# Reshaping a nanobody against a glutaredoxin domain

The target is a glutaredoxin domain-containing protein from Saprolegniaceae: MATGLQFVKNAIAQHAVVVFSKTTCPYCVMAKEVLRSAGATFHVVELNRMGDEPTGDDVQNACFQLTGQRTVPNVFVSGTSIGGGSDTKALHRSGKLVPMLREAGALP

The starting nanobody, numbered sequentially and not by an antibody scheme: QLQLVESGGGLVQAGGSMRLSCAASGTSIVDAMGWHRQAPGKQRELVAKIITRRTDYDDSVKGRFTISRDNTKNTVYLQMNSLKVEDTAVYYCAARLSILDDKLYWGQGTQVTVSS

Here is the predicted structure of the unmutated complex.
């Protein structure tokens, strides 16, 4: 049985970059676009397309427990939440995102 | 490797305010940052910590201290208001690199002295 917490921990351990997302969320689309423009490889978890073990709600609640952020997108780099779409964009604009991605091994 | 550089300590009168800063360098990614303090003859104890959107405070400082973080500068701040003599301590910055890692990294500490 996979809990939401175990699911999140496994995902962030297995992938340098993970985006917890919903397919219809405009800020989720923006976060992915920022990551693509930075050249990142990233894994996406679409919460609204998950089944029952765990449910998307279970995963979202686990992200909240781990980070204090309930909303999507929630972007993780090297096992650490950098925040949502606006936070990801701000880090990119300030020149901080690309070094983070390189350190994480998410850039060629 | 990860280095934490603290600033802002010093002497302040009771009722006063002070802001501590801690900048993380040597890595672009830090999961959690926070402040601990150690008063003379006491054990080091958590004062406040911040992750992405979550803050936690020791009960003795709630309503008086505010922790905040600027991820673009990789810096954490502690705004201390309504300071009391019992807040006198060495304040240490602490950081954790990722949710998957229990290791804490420590700064050198900065003295805060609150006089009556």
């Amino acid at each position: 049985m996979a809990t939401g917490l175990q699911f999140v921990k496994n995902a962030i351990a297995q992938h340098a970059v993970v985006v917890f997302s919903k397919t219809t969320c405009p800020y989720c689309v923006m976060a992915k676009e920022v990551l693509r423009s930075a050249g990142a490889t990233f894994h996406v978890v679409e919460l609204n397309r998950m089944g029952d073990e765990p449910t998307g709600d279970d995963v979202q609640n686990a992200c909240f427990q781990l980070t204090g952020q309930r909303t999507v997108p929630n972007v993780f780099v090297s096992g650490t939440s950098i925040g949502g779409g606006s936070d990801t964009k701000a880090l990119h604009r300030s020149g901080k995102l690309v070094p983070m991605l390189r350190e994480a091994g998410a850039l060629p | 490797q990860l280095q934490l550089v603290e600033s802002g300590g010093g002497l302040v009168q009771a009722g006063g305010s002070m802001r501590l800063s801690c900048a993380a360098s040597g890595t672009s990614i830090v999961d959690a940052m926070g402040w601990h303090r150690q008063a003379p003859g006491k054990q080091r104890e958590l004062v406040a910590k911040i992750i992405t959107r979550r803050t936690d405070y020791d009960d003795s400082v709630k309503g008086r201290f505010t922790i905040s973080r600027d991820n673009t500068k990789n810096t954490v701040y502690l705004q201390m208001n309504s300071l009391k003599v019992e807040d006198t301590a060495v304040y240490y910055c602490a950081a954790r690199l990722s949710i998957l890692d229990d290791k804490l990294y420590w700064g050198q500490g900065t003295q805060v002295t609150v006089s009556s």

Every structure and change in binding described here is predicted, and none is measured.

## The binder's CDR3 tip and the CDR2 arginines

Q: What do the binder mutations R53Y/L97I/I99L do to the starting design, our initial reference?

A: They are predicted to weaken binding greatly. In the reference, binder R53 forms a salt bridge with target D87, the backbone of binder L97 hydrogen-bonds to target T80, and binder I99 nestles among target I12, L66, F76 and G79. Tyrosine cannot supply arginine's charge, but the variant has no reliable bound structure, so the cause stays open.

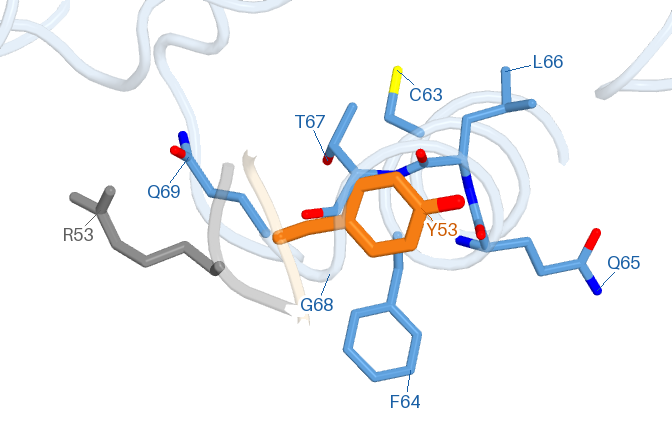
R53Y near target T67, G68 and Q69, with the variant laid onto the reference pose; old side chains are gray, new ones orange and target residues blue. These views use one predicted model apiece and draw its polar contacts as dashes; the text goes by what most predictions agree on, which may be fewer bonds.

Q: How does I29F/R53G/S98T/I99V compare?

A: It ranks worse, and the reference stands. Binder F29 adds contact with target I82, and binder T98 hydrogen-bonds to the backbone of target G79. However, glycine at 53 gives up the salt bridge, and the shorter V99 loses its hydrophobic packing, though both keep their backbone hydrogen bonds. These losses plausibly outweigh the gains.

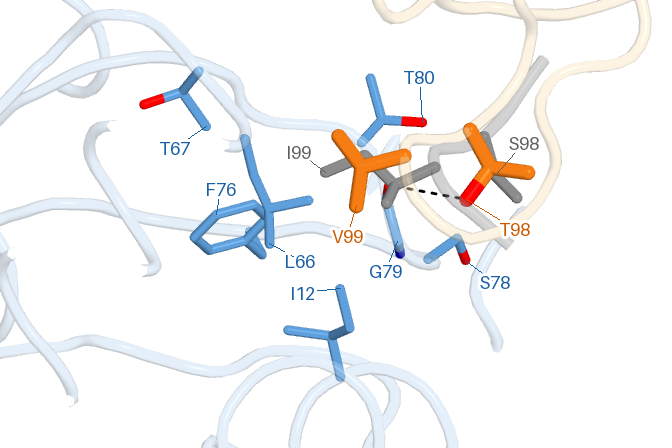
I99V and S98T beside target I12, L66, F76 and G79.

Q: What about I29F/R54T/I99L/L100W?

A: Computed binding goes down sharply, and the variant cannot be placed with confidence. In the reference, binder R54 hydrogen-bonds to the target backbone at Q65 and T67, while binder L100 lies against target helix residues K9, I12 and A13. Tryptophan may fit that surface poorly, though any of the mutations could be responsible.

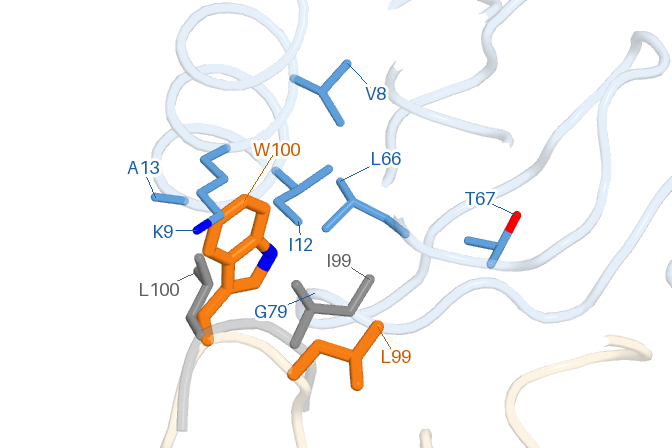
I99L and L100W near target K9, I12, A13 and L66, with the variant laid onto the reference pose.

## CDR1 and CDR2 around the target's T80 strand

Q: Where does T27N/I29F/I51Q take us?

A: The modelled interaction gets stronger, and this becomes the reference. Binder F29 keeps isoleucine's contacts with target T80 and M100 and also reaches I82, as suits a larger hydrophobic side chain. Binder Q51 brings a polar group that hydrogen-bonds to the backbone of target L66. Together these appear to outweigh the hydrogen bond lost between binder position 27 and target E103.

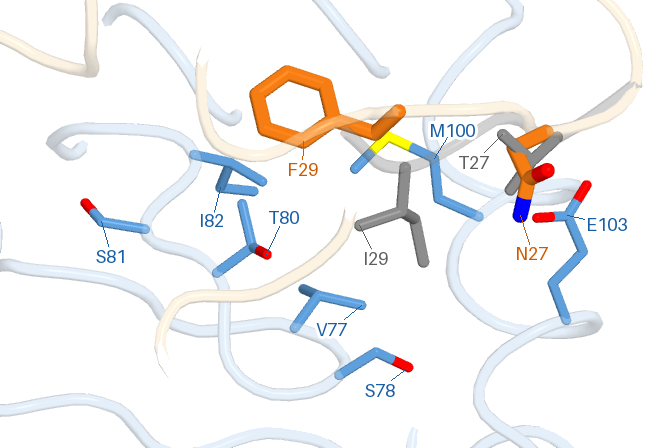
I29F and T27N with target T80, I82, M100 and E103.

Q: Building on that, what does S28Y/D31N/T52Y/I99V do?

A: It is predicted to strengthen binding, so all four mutations carry forward. Binder Y28 both hydrogen-bonds to target E103 and rests against it, and the backbone of binder N31 bonds to target T80. Binder Y52 leaves target S81 for G68 and Q69, contacts that binder R53 gives up.

Binder V99 touches less than isoleucine but retains target L66 and the backbone bond to G79. Since I99V appears in both a losing and a winning round, it may simply be tolerated.

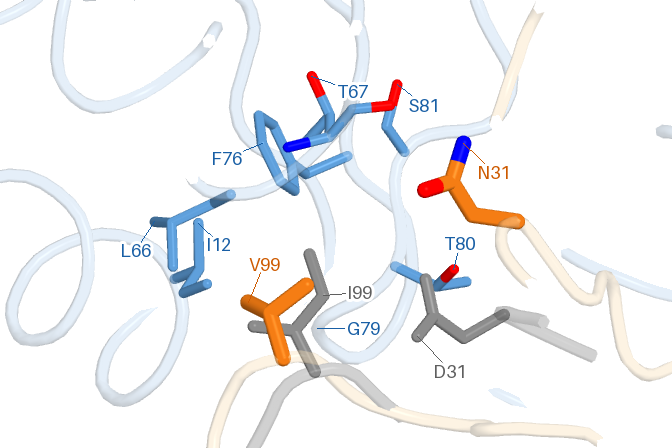
I99V and D31N with target L66, G79 and T80.

Q: What follows from N31D/Y52R/L100F?

A: The design ranks far worse, with no dependable model of the complex. The mutations put a charge at binder position 31, beside target T80, and replace the ring lying on target G68 and Q69 with a flexible cation. They also enlarge binder residue 100. Aspartate at 31 is accommodated in the starting design, so it is a doubtful explanation by itself.

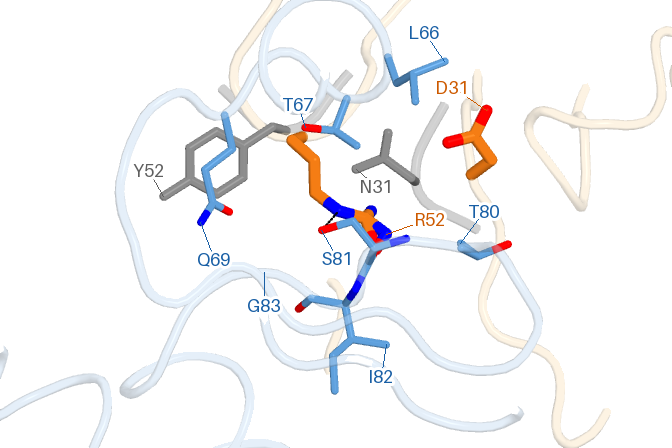
Y52R and N31D near target Q69, T80 and S81.

Q: And if the set is N27G/N31G/Y52F/L100F?

A: Computed binding goes down, and the binder shifts on the target. The new glycines hardly reach target E103 and T80. Binder F52 spreads onto target S81, I82 and G83, while binder F100 trades target K9 and I12 for S78 and G79. Binder Y28 also loses its hydrogen bond to target E103. The new contacts apparently do not repay those surrendered.

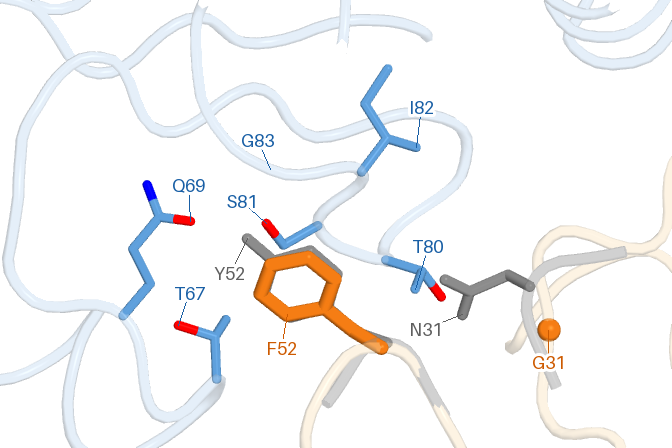
Y52F and N31G near target T80, S81, I82 and G83, with the old binder laid onto the new pose.

## Contacts along the target's L66 and G79 segments

Q: How does N31G/Q51N/S98T/L100I fare?

A: The modelled interaction gets much weaker, and no trustworthy arrangement emerges. Asparagine is one carbon shorter than binder Q51 and might not reach the backbone of target L66. Isoleucine branches earlier than binder L100 and might sit differently against target I12. Similar chemistry does not guarantee similar shape.

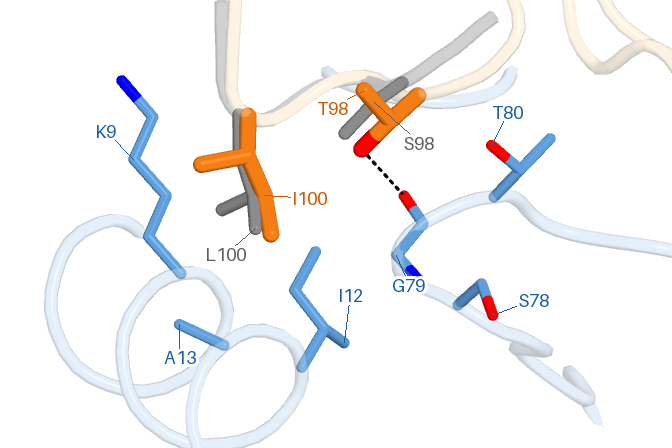
L100I and S98T beside target K9, I12, A13 and G79.

Q: What would you expect of F29I/R54M/L97Q/V99S?

A: It is predicted to weaken binding substantially. The variant's placement is uncertain, so we can only reason from the reference. There, binder F29 spans target T80, S81, I82, L91 and M100, binder R54 touches target F64 and G68, and binder V99 meets target L66. Shrinking residue 29 and making 99 polar probably sacrifices hydrophobic contact.

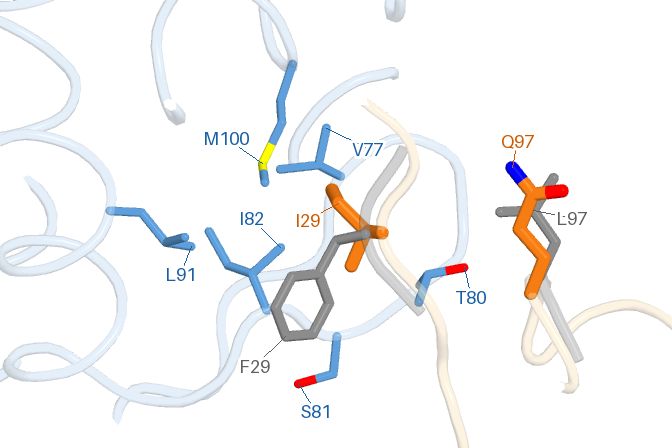
F29I and L97Q near target T80, I82, L91 and M100.

Q: Which way does N27L/F29V/Q51L/Y52S move the prediction?

A: Computed binding falls a long way, leaving no convincing complex to inspect. The binder loses the rings at 29 and 52, along with the amide at 51 that bonds to target L66. Valine and serine are probably too small to cover the same surfaces, although this round cannot separate the effects.

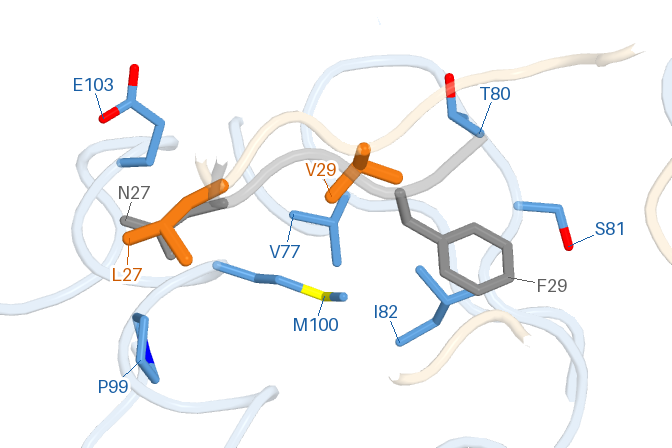
F29V and N27L near target I82, P99, M100 and E103.

Q: What happens with V30I/N31L/R54K/L100V?

A: This variant ranks far worse, and its position on the target is unresolved. Lysine preserves the charge at binder position 54 but not arginine's flat end group. Valine shortens the side chain facing target K9, I12 and A13, and leucine removes a polar group near target T80. Any of these could matter.

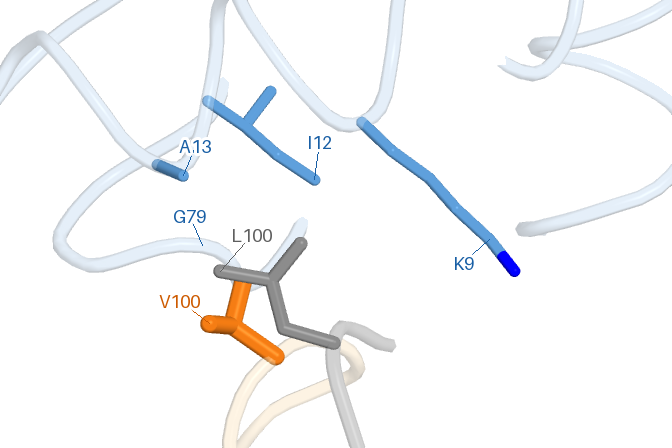
L100V facing target K9, I12 and A13.

Q: How about Y28A/N31I/S98A?

A: Predicted binding weakens greatly, and the new contacts cannot be read reliably. Alanine removes the binder ring that meets target E103, and isoleucine branches close to the backbone that bonds to target T80. Binder S98 only grazes target S78 and G79 in the reference, so its contacts offer little explanation.

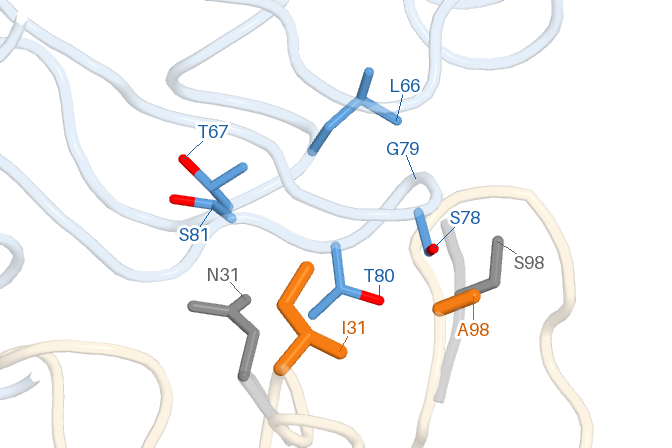
N31I and S98A near target S78, G79 and T80.

## Around binder positions 29 and 51

Q: What does V30P do on its own?

A: Computed binding goes up, and this design becomes the reference. Like valine, the proline scarcely contacts target T80, but the backbone of neighbouring binder F29 now hydrogen-bonds to that residue. Binder R54 meanwhile loses contact with target G68. Proline restricts backbone rotation, so it may help by holding CDR1 in a suitable shape.

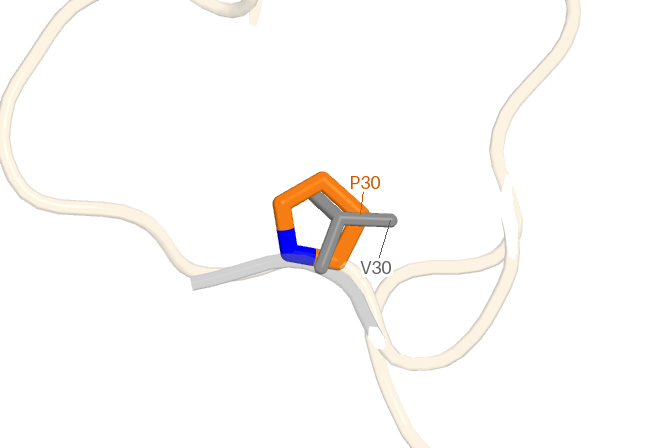
V30P, with no target residue close enough to be drawn.

Q: What is the effect of Q51E?

A: It is predicted to weaken binding. Binder E51 still touches target T67 but loses the hydrogen bond to the backbone of target L66. Glutamine can donate a hydrogen to a backbone carbonyl, whereas charged glutamate cannot, which is a likely explanation. The backbone bond from binder L97 to target T80 also disappears.

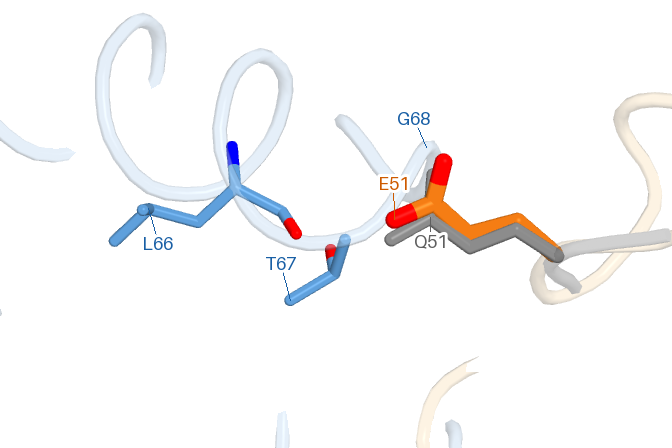
Q51E beside target L66, T67 and G68.

Q: And the effect of F29Y?

A: The modelled interaction gets weaker. Binder Y29 keeps the backbone bond to target T80 and still meets I82, L91 and M100, but no longer S81. Binder framework residue T72 also parts from target A90 and S94. The added hydroxyl may suit this largely hydrophobic patch poorly.

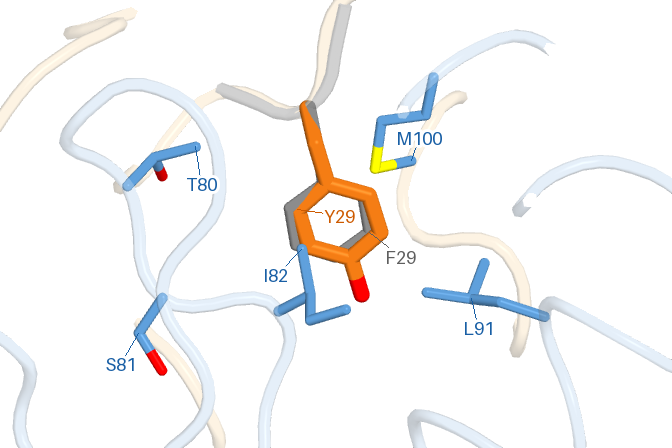
F29Y among target T80, S81, I82, L91 and M100.

Q: Where does N31A/Q51M/Y52F/S98T land?

A: It ranks far worse than the reference. Binder M51 lies against target L66 and T67 without glutamine's hydrogen bond, and binder L97 loses its bond to target T80. Binder F52 leaves target G68 and reaches I82, G83 and D87. Yet binder A31 and T98 preserve their hydrogen bonds, and binder R53 regains one to target T67, so the contacts do not fully explain the size of the drop.

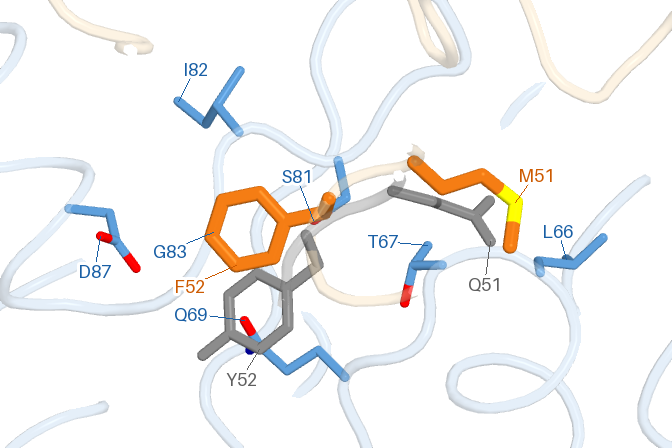
Y52F and Q51M with target L66, T67, Q69, I82 and D87.

## The whole interface

The best design comes from the V30P round and ranks far better than the start. It carries T27N/S28Y/I29F/V30P/D31N/I51Q/T52Y/I99V.

Its sequence: QLQLVESGGGLVQAGGSMRLSCAASGNYFPNAMGWHRQAPGKQRELVAKIQYRRTDYDDSVKGRFTISRDNTKNTVYLQMNSLKVEDTAVYYCAARLSVLDDKLYWGQGTQVTVSS

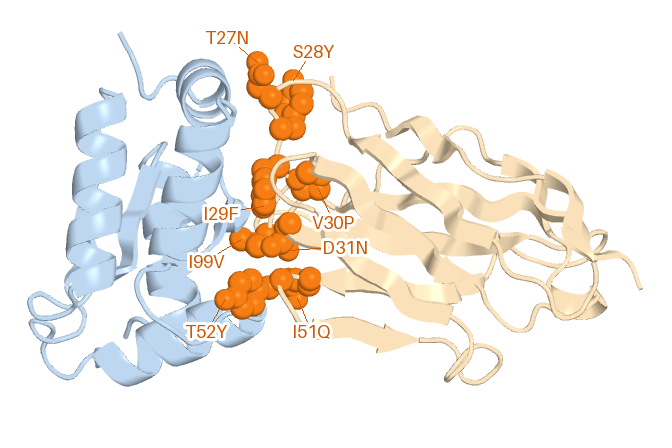
The final complex, with the target pale blue, the binder pale orange and the side chains that differ from the start as orange spheres.

In the binder's CDR1, the predictions favor phenylalanine at 29, a nonpolar ring for target I82, L91 and M100, followed by proline at 30. In CDR2 they favor glutamine at 51, a hydrogen-bond donor that reaches the backbone of target L66. Single mutations support these three choices, and argue against a ring hydroxyl at 29 or a negative charge at 51.

The other preferences rest on combined mutations and are less certain. Tyrosines at binder positions 28 and 52 cover target E103 and the G68–Q69 loop, respectively. A compact hydrophobic residue at 99, valine or isoleucine, meets target L66, and leucine at 100 fits target K9, I12 and A13. Target G79 and T80 anchor the modelled interface through hydrogen bonds to the binder backbone at 29, 31, 97 and 99, and to the serine at 98.

The predictions favor leaving that network intact. They also counsel caution in replacing binder R53, R54, S98 or L100: every round that does so ranks worse, although none changes one of them alone.